# A nanobody against the bacterial co-chaperonin GroES

GroES target: MKFRPLHDRVVVRRIESEEKTKGGIIIPDTAKEKPQEGEVVAVGPGARDEQGRVNALDVKAGDRVLFGKWSGTEVKIDGQDLLIMKESDIMGVVAL

Starting nanobody (numbered sequentially, not by an antibody scheme): QVQLVESGGGLVQAGGSLRLSCAASGFTVSTQSIHWYRQAPGKEREWVAAILHRGGATHYADSVKGRFTISRDNAKNTVYLQMNSLKPEDTAVYYCNVPLVIDNVLQGSYWGQGTQVTVSA

A model of the two together, with the target as the first chain:
Amino acid sequence: MKFRPLHDRVVVRRIESEEKTKGGIIIPDTAKEKPQEGEVVAVGPGARDEQGRVNALDVKAGDRVLFGKWSGTEVKIDGQDLLIMKESDIMGVVAL
Amino acid sequence: QVQLVESGGGLVQAGGSLRLSCAASGFTVSTQSIHWYRQAPGKEREWVAAILHRGGATHYADSVKGRFTISRDNAKNTVYLQMNSLKPEDTAVYYCNVPLVIDNVLQGSYWGQGTQVTVSA
Repeated sequence: MKFRPLHDRVVVRRIESEEKTKGGIIIPDTAKEKPQEGEVVAVGPGARDEQGRVNALDVKAGDRVLFGKWSGTEVKIDGQDLLIMKESDIMGVVAL
Repeated sequence: QVQLVESGGGLVQAGGSLRLSCAASGFTVSTQSIHWYRQAPGKEREWVAAILHRGGATHYADSVKGRFTISRDNAKNTVYLQMNSLKPEDTAVYYCNVPLVIDNVLQGSYWGQGTQVTVSA
């Protein structure tokens, strides 16, 4: 199934997140709410602003990103679990 | 036209090693993120490893970290999964997968037919 994300929507595949920090301090409640990691699969062309301009996204296909645990809508495409979210649901791009 | 063909599966004793190959055609592996999944009898298909097209970063499921290594040979258009220290729990059909993206359009998610790995105690 072909899928083209519209506006500022982003298709993400969840990746298992890395371990806790090396400092050894564990905060149990924050561990349950820690952000998720994913790979950007596809990006929309951008959202229109009030002047009709299309504002391209700051993420691109292949980027590794962090997002909130409850962000995005789960969908299955061709047997693969994916997330559809807005760019604003993405906290940032993980540097290589 | 897009095709993924897994090979290298077989029967191996616990503690042994196998290397799986995923030969790709119809796209260039270096331009895509490639994944390995596995499915044991009576279980849902589970993700095992990925190699991302940007930077070639690799990721692994917790159950295989330190034992499995994903790699890519761009000249052969092939992705590998080196499986060491195999356990009976690793018994499954192994699939390679590509969520094929061209010009920011997901063309589809493509799967190979799988290769059987059986680890005897």

All structures and binding effects here, however plausible, are computed predictions rather than measurements.

## CDR contacts around GroES Glu39, Val41 and Phe3

The first mutant is S33D+L52A. In the starting nanobody, which is the initial baseline, Ser33 hydrogen-bonds to GroES Glu39 and Leu52 rests against that same residue. The mutant is probably a far weaker binder than the baseline. It has no reliable modelled pose, but Asp33 may repel the glutamate while Ala52 gives up surface.

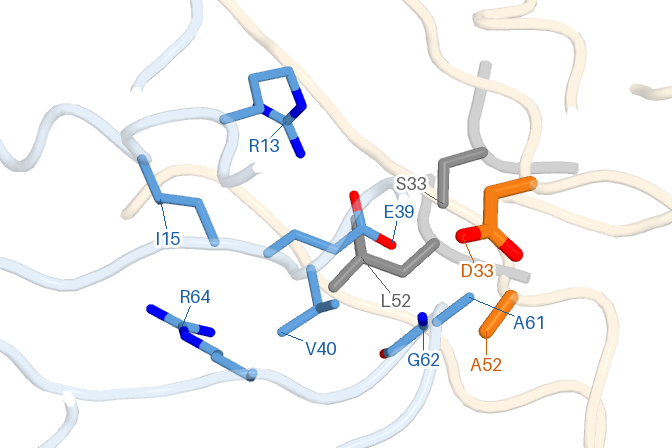
S33D+L52A near target Glu39 and Arg64, with old side chains gray, new ones orange and target residues blue. Throughout, dashed lines are the polar contacts of just the one model drawn; the text follows the consensus of the predictions, so the two can differ.

V101L+V105A changes two CDR3 valines, Val101 against target Val41 and Val105 against target Arg4. Predicted affinity drops sharply. No dependable placement emerges, so crowding by Leu101 and lost packing at Ala105 are only guesses.

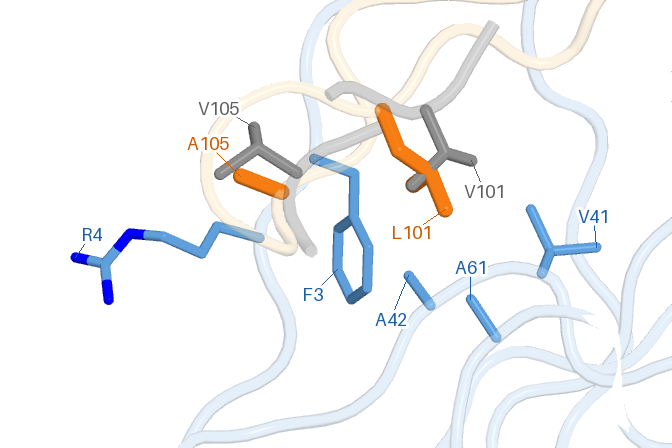
V101L+V105A near target Arg4 and Val41.

In R54Q+L106W, the original Arg54 forms a salt bridge with GroES Asp63, close to Lys60 and Gly62. The original Leu106 pairs backbones with target Phe3 and contacts both Phe3 and Ile77. Modelled binding deteriorates greatly. The pose is again uncertain, though tryptophan may be too bulky for the leucine's place.

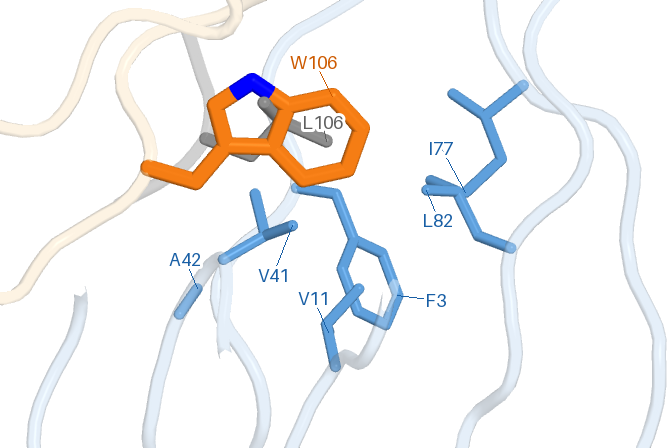
L106W near target Phe3, Val41 and Ile77.

P99M+L106I replaces the same leucine along with Pro99, which lies against target Gln80. These mutations are expected to boost affinity, and the mutant becomes the baseline. Met99 stays on Gln80, while Ile106 keeps the leucine's contacts and adds GroES Val11 and Val41. Its branched side chain may fit this hydrophobic patch better, though either mutation could be responsible. Nanobody Asn97 and Asn104 also gain hydrogen bonds, to target Arg13 and the Val43 backbone respectively.

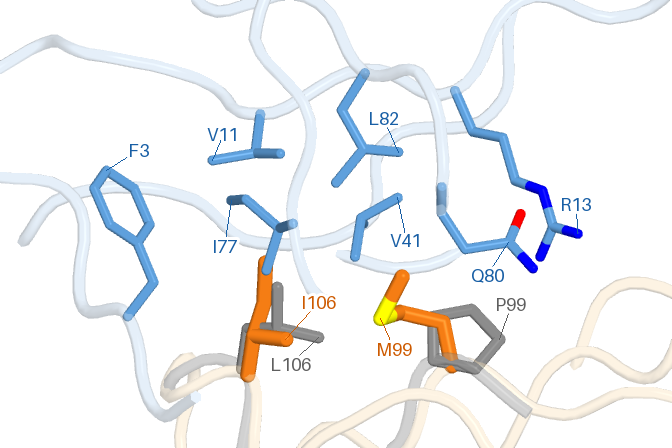
P99M+L106I near target Phe3, Val11, Val41 and Gln80.

N104W+V105L enlarges Asn104, with its bond to Val43, and Val105, which sits on target Arg4. The mutant likely ranks below the baseline as a binder. Trp104 lies against GroES Arg4 and Val43, and Leu105 spreads over Lys2, Phe3 and Arg4. The added surface apparently does not make up for the lost hydrogen bond.

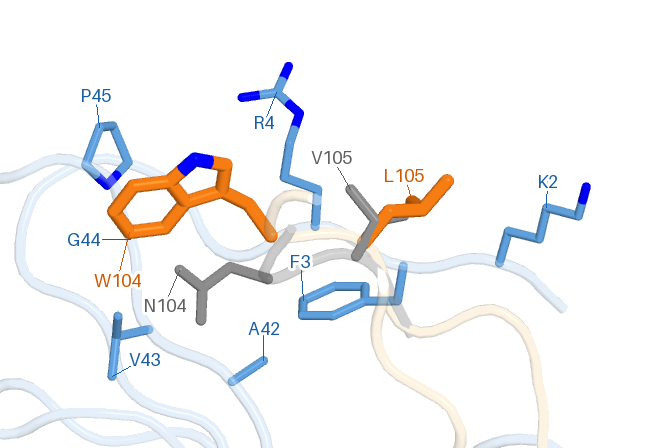
N104W+V105L near target Lys2, Arg4 and Val43.

## CDR2 and the end of CDR3

H59Q+S109N alters His59, which touches GroES Ile15 and Arg64, and Ser109, which hydrogen-bonds to target Asp78 and Gln80. This variant is probably the stronger binder and takes over as baseline. Gln59 keeps the packing and bonds to target Glu37 and Arg64, plausibly because an amide both donates and accepts hydrogen bonds. Asn109 leaves Gln80 and adds a bond to the Asp78 backbone. Either change could account for the gain.

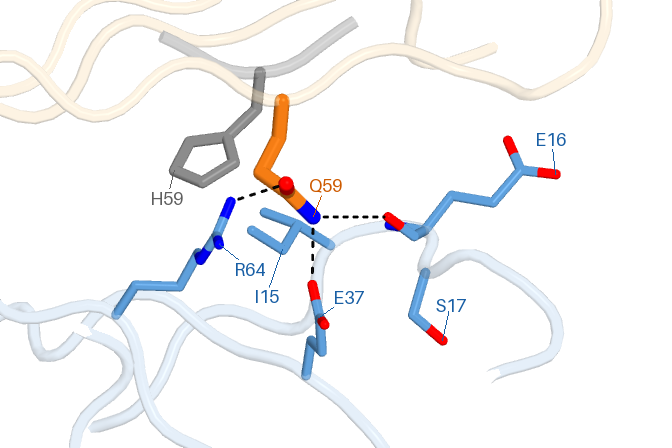
H59Q near target Ile15, Glu37 and Arg64.

L52N+A57G replaces Leu52, lying on target Glu39 and Arg64, and Ala57, lying on target Leu96. Predicted affinity is roughly maintained, and the baseline stays. Gly57 only grazes Leu96, but Asn52 bonds to the GroES Gly62 backbone, which may offset the lost packing.

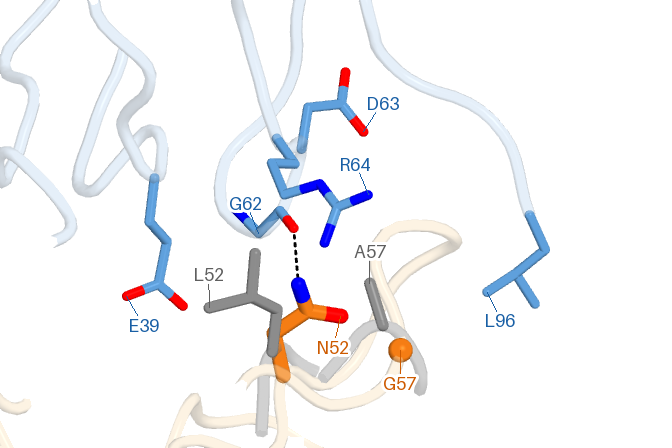
L52N+A57G near target Glu39, Gly62 and Leu96.

Q107S+G108S changes two residues at the margin: Gln107 brushes GroES Met1 and Lys2, and Gly108 brushes Met1 and Asp78. Computed binding deteriorates. Both serines remain marginal, so the contacts do not explain the loss. The loop may need glycine's flexibility.

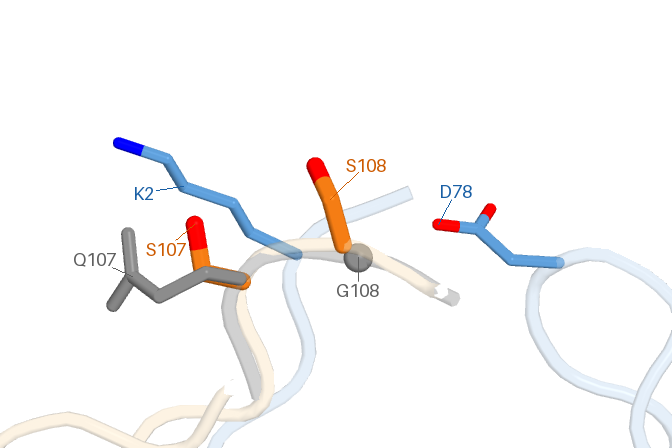
Q107S+G108S near target Lys2 and Asp78.

In H53N+V101T, the outgoing His53 rests on target Gly62 and Val101 on target Val41. The pair is expected to leave affinity about the same and is not kept. Asn53 makes only faint contact, while Thr101 hydrogen-bonds to the Val41 backbone, perhaps in compensation.

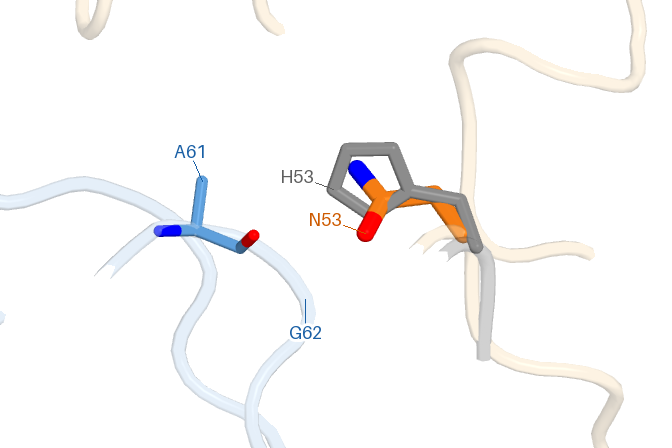
H53N near target Ala61 and Gly62.

## The hydrophobic patch and its polar rim

N104S+I106P changes the residues that bond to the backbones of GroES Val43 and Phe3, with Ile106 also lying on Phe3, Val41 and Ile77. The mutant likely ranks far below the baseline as a binder. The pose shifts, leaving Ser104 on target Lys60 and Pro106 on target Ala61. Proline has no backbone NH to donate, which could undo the pairing with Phe3.

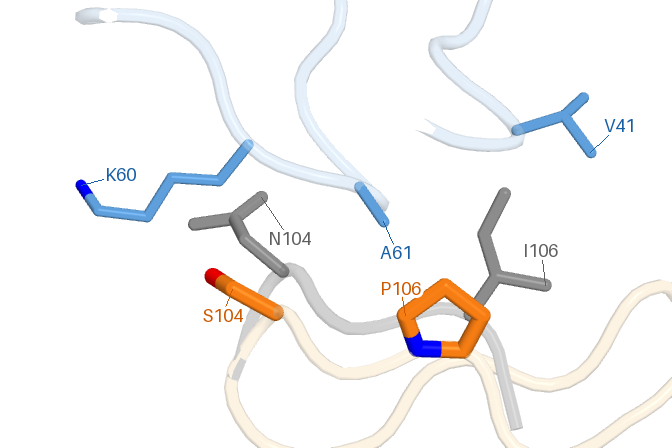
N104S+I106P near target Lys60 and Ala61, with the old binder laid onto the new pose.

N97D+N109R puts charges in place of Asn97, bonded to target Arg13, and Asn109, bonded to target Asp78. This variant is probably the weaker binder. Asp97 does form a salt bridge with Arg13, and Arg109 adds bonds to GroES Gly79 and Gln80. However, Arg109 also comes close to Arg13, and that repulsion may outweigh the gains.

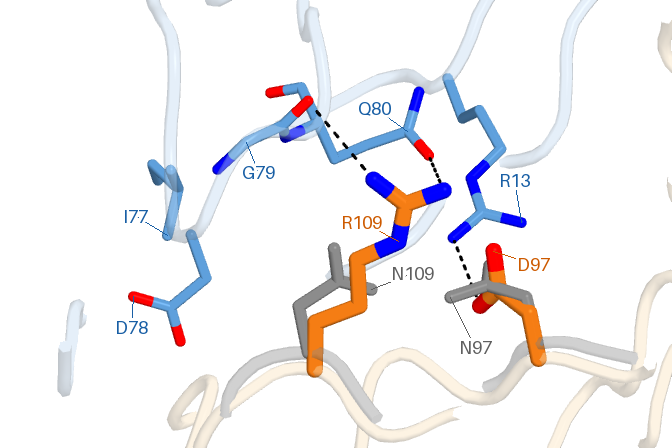
N97D+N109R near target Arg13, Asp78 and Gln80.

V101L+I106Y enlarges two nanobody residues that both contact GroES Val41. Predicted affinity falls steeply. Leu101 moves to target Ala42, while Tyr106 keeps the Phe3 pairing and reaches toward Met1 and Asp78. Neither now packs against Val41, suggesting that larger side chains are pushed off this patch.

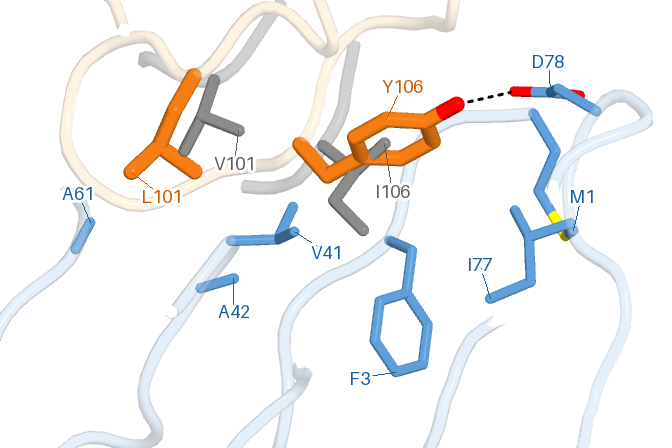
V101L+I106Y near target Phe3, Val41, Ala42 and Asp78.

## CDR2 by GroES Gly62 and CDR3 by Phe3

L52S+R54I removes Leu52 from target Glu39 and Arg64, and Arg54 from its salt bridge with target Asp63. Modelled binding holds about steady, so the baseline is unchanged. Ser52 bonds to the Gly62 backbone, as Asn52 does, and Ile54 lies across GroES Lys60, Gly62 and Asp63. The salt bridge may be worth little because the arginine also sits near the positive Lys60.

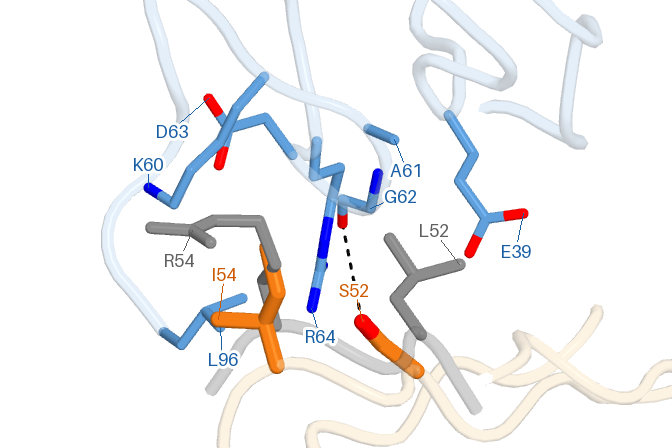
L52S+R54I near target Lys60, Gly62 and Asp63.

V101Y+I106V returns to the pair on target Val41, enlarging Val101 and shortening Ile106. These mutations are expected to reduce affinity. Tyr101 bonds to the GroES Val43 backbone, and nanobody Asn104 loses its own bond there. Val106 retains only Phe3, probably being too short to span the patch.

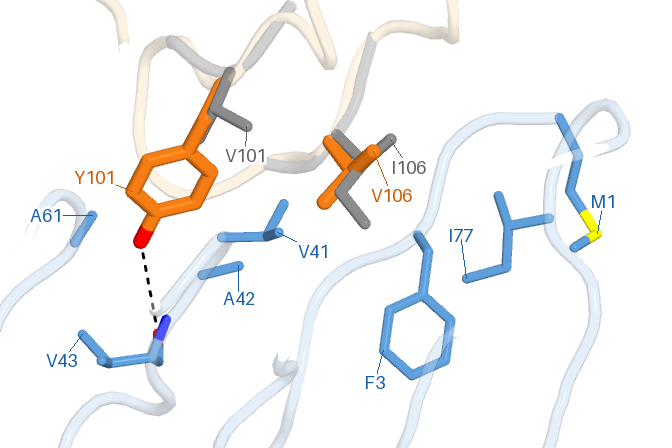
V101Y+I106V near target Phe3, Val41 and Val43.

N97S+I106W replaces Asn97, the partner of target Arg13, and Ile106 on target Phe3, Val41 and Ile77. The mutant likely ranks far below the baseline as a binder. As with the earlier Trp106 mutant, no trustworthy pose results. The shared tryptophan is the natural suspect, although it is never tested alone.

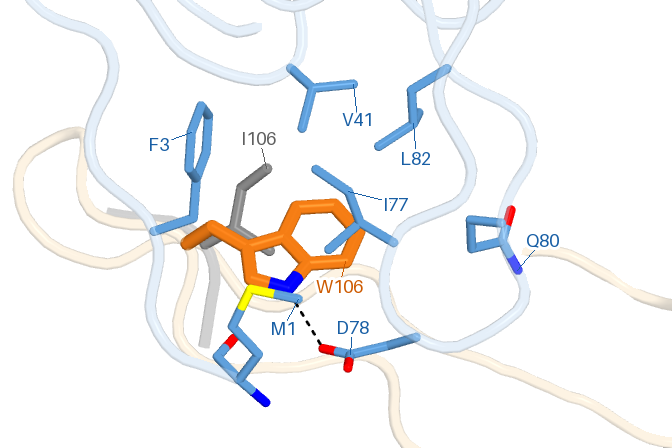
I106W near target Phe3, Val41 and Ile77.

I106L+G108A restores the starting leucine on that patch and adds a methyl group to Gly108, which skims GroES Met1 and Asp78. This variant is probably a weaker binder than the baseline. Leu106 keeps the backbone pairing but packs only against target Ile77, and Ala108 stays peripheral. Poorer fit at 106, the loss of glycine, or both may be responsible.

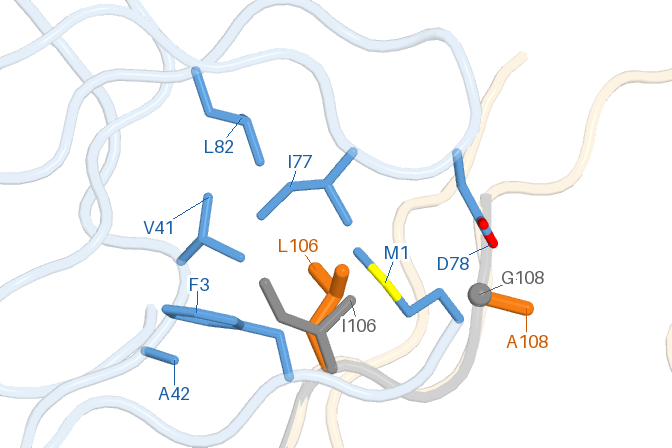
I106L+G108A near target Phe3, Val41 and Ile77.

## The GroES N terminus and Ala61

V105D+Q107L changes Val105, against target Arg4, and Gln107, in slight contact with target Met1 and Lys2. Predicted affinity increases, making this the new baseline. Asp105 forms a salt bridge with Arg4, both new residues pack against Met1, and nanobody Ile106 extends its backbone pairing to Lys2. An acid and a hydrophobic side chain seem well matched to this basic, methionine-tipped segment, though their contributions cannot be separated.

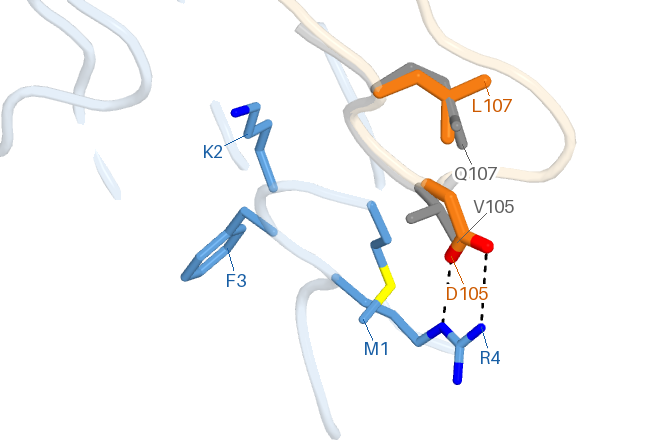
V105D+Q107L near target Met1, Lys2 and Arg4.

H53N+V101T is now applied to this baseline, where His53 bonds to the GroES Ala61 backbone and rests on Ala61 and Gly62, and Val101 still contacts Val41. Computed binding deteriorates. Both new residues make only faint contact, and the Ile106 pairing with target Lys2 is lost. The earlier neutral result may have depended on the context: here histidine has a hydrogen bond to lose, and threonine gains none.

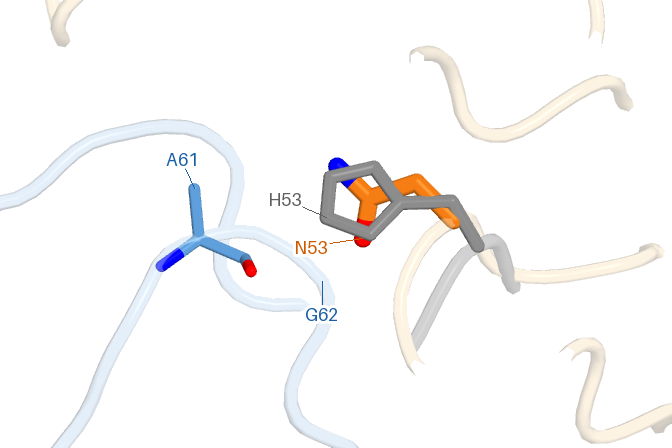
H53N near target Ala61 and Gly62.

## The interface as a whole

The best design carries H59Q, P99M, V105D, L106I, Q107L and S109N, and is predicted to bind far better than the starting nanobody, with a confidently modelled interface.

Final nanobody: QVQLVESGGGLVQAGGSLRLSCAASGFTVSTQSIHWYRQAPGKEREWVAAILHRGGATQYADSVKGRFTISRDNAKNTVYLQMNSLKPEDTAVYYCNVMLVIDNDILGNYWGQGTQVTVSA

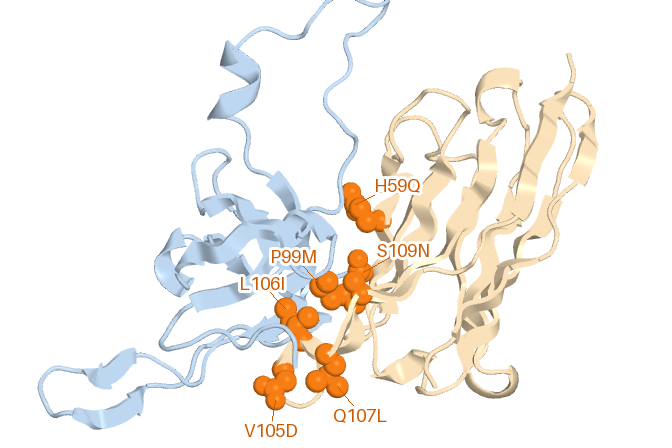
The final complex, with GroES pale blue, the nanobody pale orange and side chains that differ from the start as orange spheres.

The predictions favor a CDR3 that pairs backbones with GroES Lys2 and Phe3 and sets a mid-sized hydrophobic side chain against Phe3, Val11 and Val41. Isoleucine at nanobody position 106 does this best, supported by Val101 on Val41 and Met99 on Val41, Gln80 and Leu82. Beside them, the models favor an acid at 105 for target Arg4 and leucine at 107 for target Met1.

Around that core they favor neutral hydrogen-bonding residues: Ser33 for GroES Glu39, His53 for Ala61, Gln59 for Glu37 and Arg64, Asn97 for Arg13, Asn104 for Val43 and Asn109 for Asp78. Nanobody positions 52, 54 and 57 appear more tolerant, with small polar residues at 52 able to reach the target backbone.

The predictions disfavor aromatics or proline at 106, larger side chains at 101, replacement of Asn104 or Gly108, and like charges next to target Glu39 or Arg13. Because every mutant carries paired mutations, these position-by-position preferences remain inferences.